# Nanobody designs against a bacterial DUF1508 domain-containing protein

Target sequence: MSWSYKIKSGTFWISPQSNGRYLLSINNQALGSYHSPQSAADDVYQCATGYDAWDNKGSCLEPTDLSEWNTHAR

Starting nanobody (both chains are numbered sequentially, without an antibody numbering scheme): QVQLQESGGGLVQAGGSLRLSCAASGSILYFLAPDWDRQAPGKQRELVATIYRRGRTEYADSVKGRFTISRDNAKNTVYLQMNSLKPEDTAVYYCNAVIVEISGEVGDYWGQGTQVTVSS

The two are predicted to dock like this:
């Protein structure tokens, strides 16, 4: 299962990896590797992704958690 | 290509401290998520600590408050500060990291392990 969240400058993706981790990416740029999809979503909410356009916007009100993301079967 | 090398293991008395290092070498652009894992004889490998892209950390319950993961991005090095060590912490400690290479490829790498032995 994968998750996406569209923002002004692109689309965040949380994607399962073969090593049991989840990759956080935006516009095909790898940002982080996480042990759960919730952990990746937490960094997006906390503006701690490594994508400066998102991280430097001053406030992170949404998405608050993974339930606000679009889900994709595989 | 990337290689991970752990160091800092050894024999230490219960209650003591030890600092592990994991240095990455090769065609590294940046770490995505370095981990410390450990495996004691006859037991399953266990995730000990993780540090994420902007410094948020997660720990196994058994080490919270005693162990601290950190990194120095300029040196491509990850650390595990282990305080208040117990005999139960005796294990081989492994560095694992997902790394973005200069080529743009993302790879998952493991070190060879370093032995930590805590005597009572």
């Amino acid at each position: 299962m994968s998750w996406s969240y569209k923002i002004k400058s692109g689309t965040f993706w949380i994607s399962p990896q073969s090593n049991g981790r989840y990759l956080l990416s935006i516009n095909n740029q790898a940002l982080g590797s996480y042990h759960s999809p919730q952990s990746a979503a937490d960094d997006v909410y906390q503006c701690a992704t490594g994508y400066d356009a998102w991280d430097n916007k001053g406030s992170c009100l949404e998405p608050t958690d993974l339930s606000e993301w679009n889900t994709h079967a595989r | 290509q990337v290689q991970l090398q752990e160091s800092g293991g050894g024999l230490v008395q219960a209650g003591g401290s030890l600092r592990l290092s994991c240095a990455a070498s090769g065609s590294i652009l940046y770490f995505l998520a370095p981990d410390w894992d450990r495996q004691a004889p006859g037991k399953q490998r266990e995730l000990v600590a993780t540090i994420y892209r902007r410094g948020r950390t997660e720990y196994a319950d058994s080490v919270k408050g005693r162990f601290t993961i950190s990194r120095d991005n300029a040196k491509n090095t990850v650390y595990l500060q282990m305080n208040s060590l117990k005999p139960e912490d005796t294990a081989v400690y492994y560095c694992n990291a997902v790394i973005v290479e200069i080529s743009g490829e993302v790879g998952d790498y493991w070190g060879q392990g370093t032995q930590v032995t805590v005597s009572s």

All structures are computed, and each change in binding is a prediction model's judgment of the interface, not a measurement.

## CDR1 and CDR2 along the target's strand and loops

The first design is Y30N/Y52P. Binder Y30, in CDR1, hydrogen-bonds to the backbone of target A30, while Y52, in CDR2, packs on target Y34 and hydrogen-bonds to S39. The modelled interaction gets far weaker, and no reliable pose emerges. Losing two aromatic side chains may be responsible, or proline may distort CDR2. The starting nanobody remains the current lead.

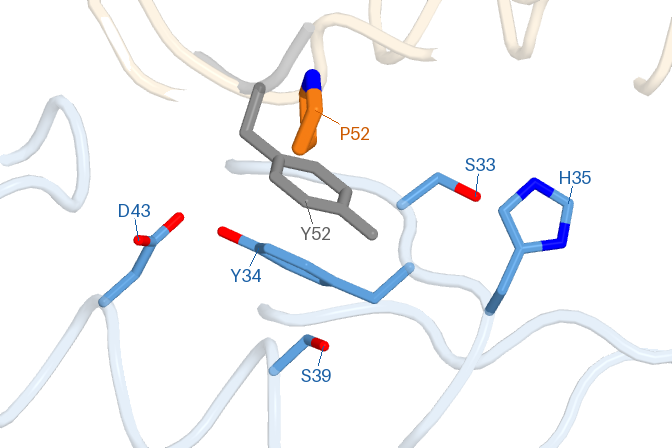
Y52P near target Y34 and S39, with the old side chain gray, the new one orange and target residues blue. Throughout, dashed lines are the polar contacts of just the one model drawn; some don't hold up in repeat predictions, and the text doesn't count them.

R54M replaces a CDR2 arginine that lies against target A48 and G50 and forms salt bridges with D52 and D55. The score is about the same, so the mutation is not kept. Methionine gives up the salt bridges but packs on A48, T49 and G50, while binder R53 loses touch with G50. Nonpolar contact may offset the lost charge pairs.

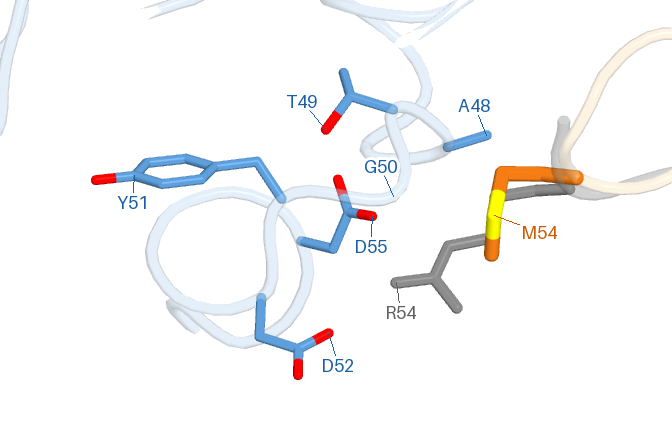
R54M beside target A48, T49, G50, D52 and D55.

Next door, binder R53 hydrogen-bonds to the backbone of target L31 and rests on G50. With R53K, the modelled interaction weakens. Lysine keeps the charge and the G50 contact but loses the hydrogen bond, suggesting that positive charge alone is not enough.

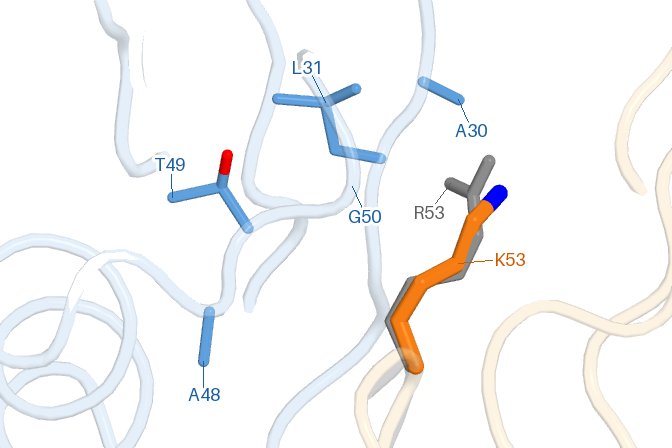
R53K near target L31 and G50.

R53G/R54A removes both arginines, which together span target L31, the A48–G50 loop, D52 and D55. This design is inferior by the score. Binder G53 makes no lasting contact, and A54 reaches only target A48. Binder T50 also lets go of target H35, and Y52 loses its bond to S39, so the small residues probably leave CDR2 less well seated.

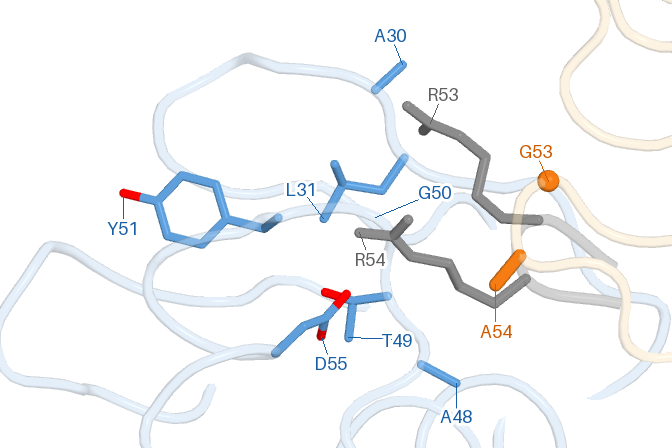
R53G/R54A facing target L31, A48, G50 and D55.

Y52F/R53L removes the polar groups that bond to target S39 and the L31 backbone. The modelled interaction again comes out weaker. Binder F52 still packs on target Y34, but L53 only grazes L31, T49 and G50, and binder T50 loses H35. Either missing hydrogen bond could contribute.

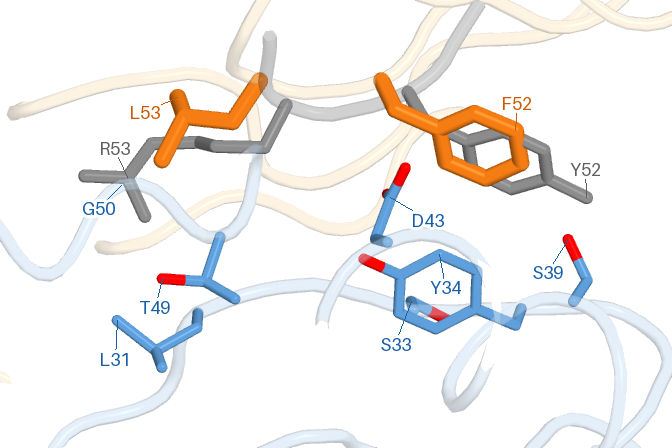
Y52F/R53L with target L31, Y34, S39 and G50.

## CDR3 and the edge of CDR1

L29S/V106I changes a CDR1 leucine with no consistent target contact and a CDR3 valine that just brushes target A30. The modelled interaction gets stronger, and this design becomes the current lead. Binder I106 now packs on target L23 and S29 stays clear of the target, although binder T50 loses its hold on H35. Isoleucine's extra carbon reaching a hydrophobic neighbour is the likelier explanation, but neither mutation is tested alone.

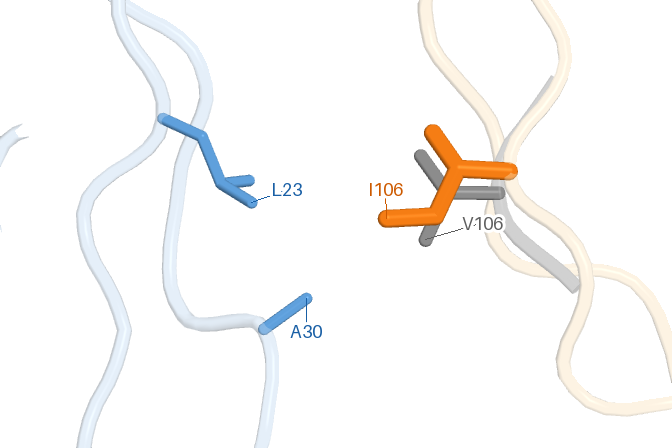
V106I near target L23 and A30.

## Polar contacts at target A30, R21, H35 and the helix

Y30M/D35S alters two CDR1 residues: Y30, bonded to the target A30 backbone, and D35, which forms a salt bridge with target R21 and a hydrogen bond with H35. The result is inferior to the current lead by the score. Binder M30 hardly reaches A30, and L32 loses its packing on target A30, L31 and S33. New hydrogen bonds to R21 from binder S35 and the A33 backbone apparently cannot make up for a looser fit along the strand.

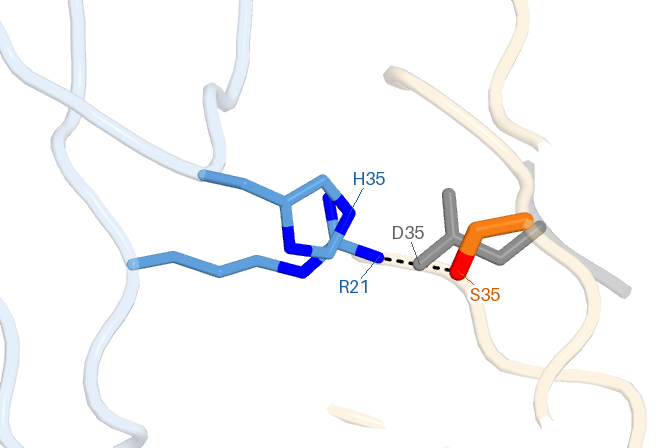
D35S beside target R21 and H35.

Binder R56, in CDR2, hydrogen-bonds to both the backbone and side chain of target S39 and pairs with D43 on the same helix. R56T makes the modelled interaction much weaker. Threonine keeps only a hydrogen bond to D43. Binder Y52 trades its S39 bond for packing, and R54 loses its salt bridge to target D52. In this background, the long arginine seems to hold a wider CDR2 network in place.

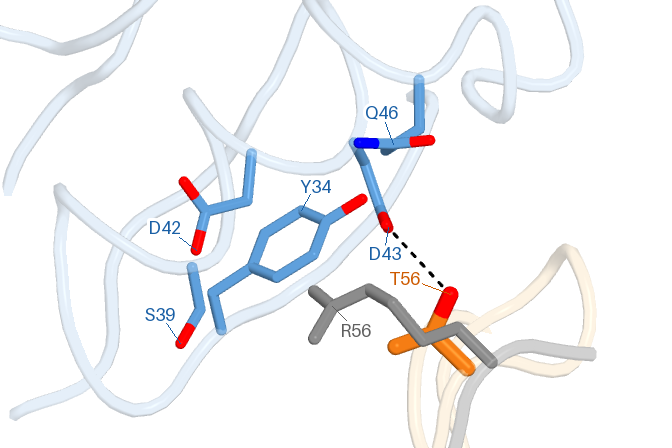
R56T against target S39, D42 and D43.

D35Y puts an aromatic ring in place of the binder's acidic partner for target R21 and H35. The score hardly moves, and the current lead stands. Tyrosine packs on R21, and binder L32 gains a backbone hydrogen bond with target S33. However, binder Y52, R56 and N96 each lose a hydrogen bond, and E58 comes close to the like-charged target D42. Gains and losses may cancel.

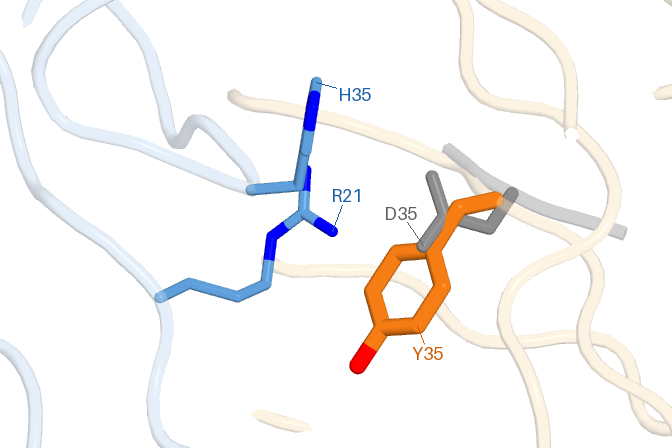
D35Y beside target R21 and H35.

In Y52I/E58A, both original CDR2 residues hydrogen-bond to target S39, and Y52 also packs on Y34. The design is far inferior by the score. The model cannot place it with confidence, so its contacts are unknown. Removing two S39 partners and an aromatic ring together may leave too little to position CDR2.

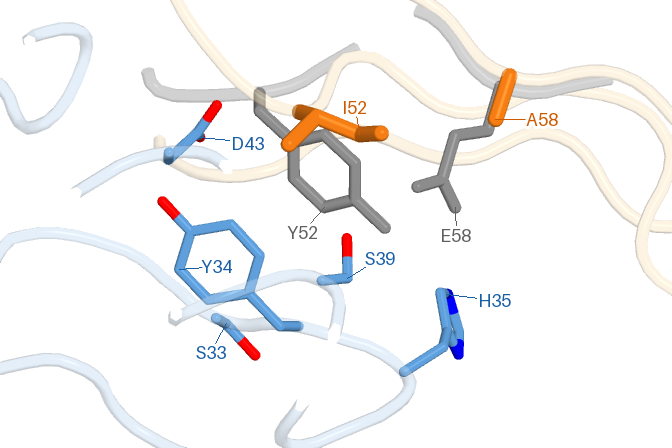
Y52I/E58A laid onto the earlier design's pose, near target Y34 and S39.

D35S, now alone, again removes the carboxylate that engages target R21 and H35. The modelled interaction is essentially unchanged, and the mutation is not adopted. Serine makes only glancing contact with either residue, while binder T50 regains packing on H35. The salt bridge looks dispensable, which points to Y30M as the main cost in the earlier pair.

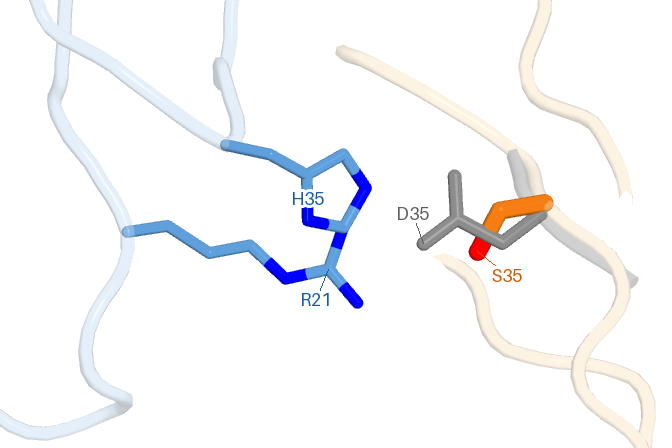
D35S with target R21 and H35.

## The target's strand from A30 to Y34 and its neighbours

R53N shortens the binder residue that bonds to the target L31 backbone. By the score, it is inferior to the current lead. Asparagine preserves that hydrogen bond, so the contacts do not explain the loss. Arginine's length and charge together may matter more than any single bond.

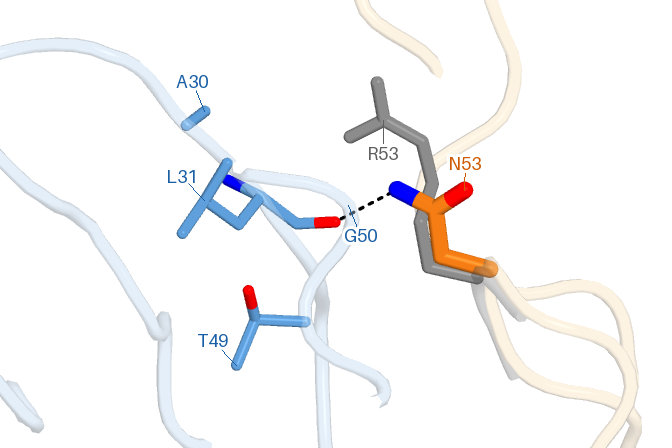
R53N near target L31 and G50.

Y30W exchanges the tyrosine bonded to the target A30 backbone for a larger ring system. A weaker modelled interaction follows. Like methionine before it, tryptophan scarcely contacts A30 and makes no hydrogen bond there. The position seems to need tyrosine's particular shape and polar reach more than bulk.

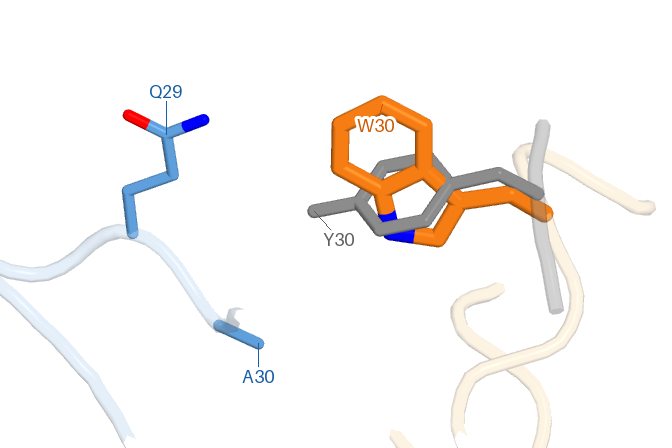
Y30W next to target Q29 and A30.

T50S/Y52M changes binder T50, which only skims target H35 in the current lead, and Y52, the partner of target Y34 and S39. The modelled interaction gets weaker. Binder S50 stays marginal, and M52 packs on Y34 without bonding to S39, while L32 loses its packing on target S33. Y52M is the more plausible cause, though it is not isolated.

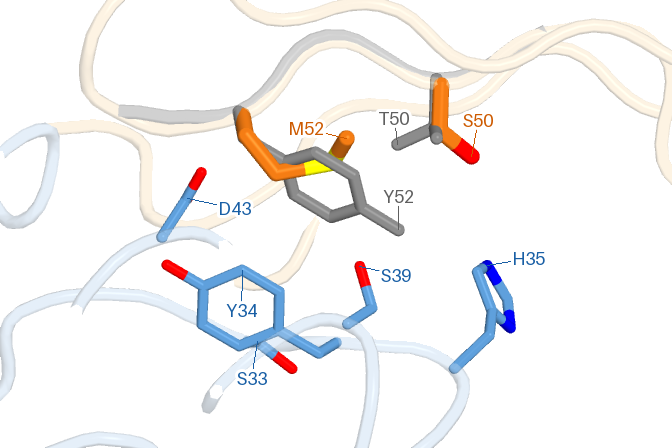
T50S/Y52M near target Y34, H35 and S39.

R53T/R56N replaces the arginines that hold the target L31 backbone on one side and S39 and D43 on the other. This pair is far inferior by the score, and no dependable pose is found. Short neutral side chains probably cannot span both sites, consistent with the earlier single mutations at each position.

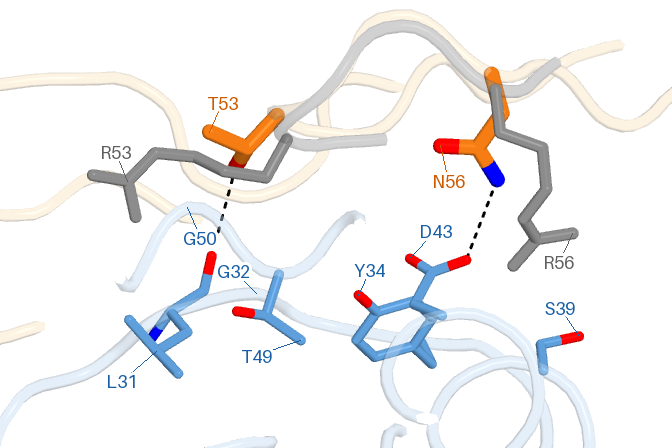
R53T/R56N with target L31, S39 and D43.

## The CDR1 backbone and the CDR2 arginines

P34N changes a CDR1 proline that has no stable contact with the target. The modelled interaction becomes much stronger, making this the current lead, with L29S/V106I retained. Asparagine makes no lasting contact either. Instead, binder L32 forms a backbone-to-backbone hydrogen bond with target S33, and T50 again bonds to and packs on H35, although R53 loses its L31 bond. Removing proline's constraint may let CDR1 settle against the strand. The L32 bond alone is unlikely to explain the gain, since it also appears with D35Y.

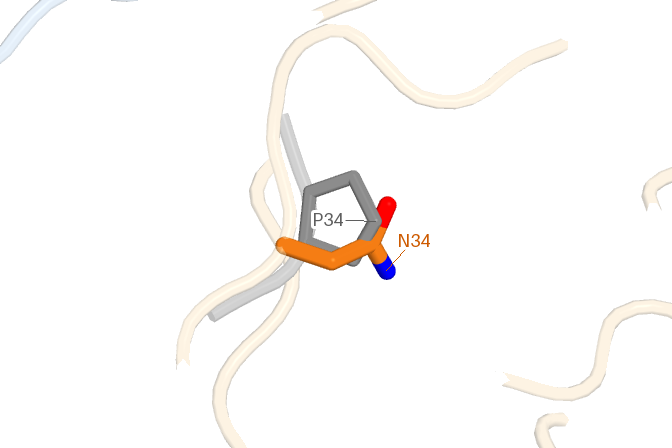
P34N, with no target residue close enough to be drawn.

R56T is tried on this lead, where binder R56 bonds to the target S39 backbone and both packs and forms a salt bridge with D43. This time the score is about level, and arginine is retained. Threonine hydrogen-bonds to and packs on D43, while binder Y52 gains packing on S39 and a bond to the target H35 backbone. The contrast with the earlier R56T suggests that P34N makes the interface less reliant on this arginine.

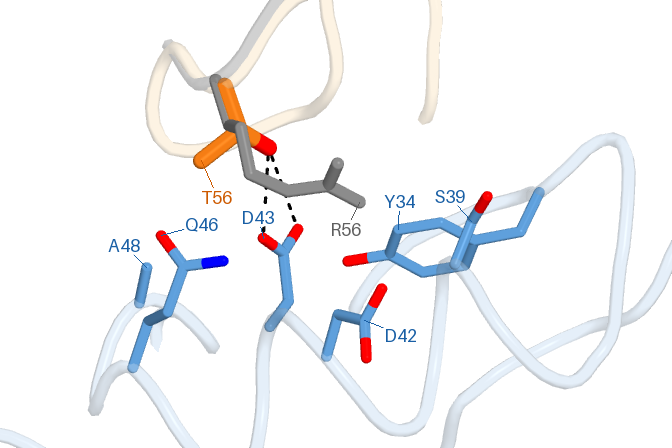
R56T near target S39, D43 and Q46.

R54M also returns, with binder R54 now packing on target A48, T49 and G50 and forming a salt bridge only with D55. The design is superior by the score and becomes the current lead. Methionine keeps the same packing without the charge pair. It may suit this small-residue loop better, with less charge pairing to give up than on the first attempt, but no new contact accounts for the gain.

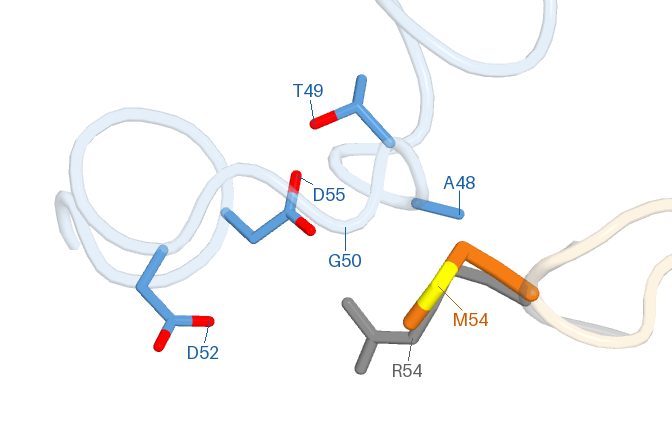
R54M beside target A48, T49, G50 and D55.

## The overall best design

The best design carries L29S/P34N/R54M/V106I. Its modelled interaction is far stronger than that of the starting nanobody, and its interface is predicted with confidence.

Its sequence is: QVQLQESGGGLVQAGGSLRLSCAASGSISYFLANDWDRQAPGKQRELVATIYRMGRTEYADSVKGRFTISRDNAKNTVYLQMNSLKPEDTAVYYCNAVIVEISGEIGDYWGQGTQVTVSS

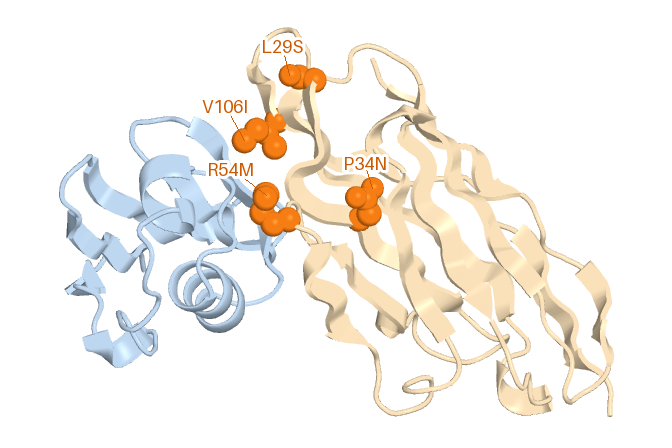
The whole final complex, with the target pale blue, the binder pale orange and side chains that differ from the start as orange spheres.

## What this target wants from a binder

The predictions favor a CDR1 lying closely along the target's A30–S33 strand, with tyrosine at binder position 30, L32 packing and pairing backbones with target S33, and asparagine in place of proline at 34. Binder position 35 tolerates aspartate, serine or tyrosine opposite target R21.

In CDR2, they favor Y52 for ring packing on target Y34 and polar contact with S39, though it is never mutated alone. Arginine is preferred at 53, beside target L31, and is the safer choice at 56, facing S39 and D43. Methionine suits 54 against the target's A48–G50 loop once the other retained mutations are present. Binder L47 and T50 meet target H35, and E58 bonds to S39. In CDR3, hydrophobic I106 reaches target L23, while N96, V98 and D108, none of them varied, cover R21, S33 and N19.

The predictions argue against replacing binder Y30 or R53, shrinking neighbouring CDR2 side chains together, or removing several partners of target S39 at once. They also caution against assuming that a salt bridge is essential, or that a mutation behaves the same way after a nearby loop has changed.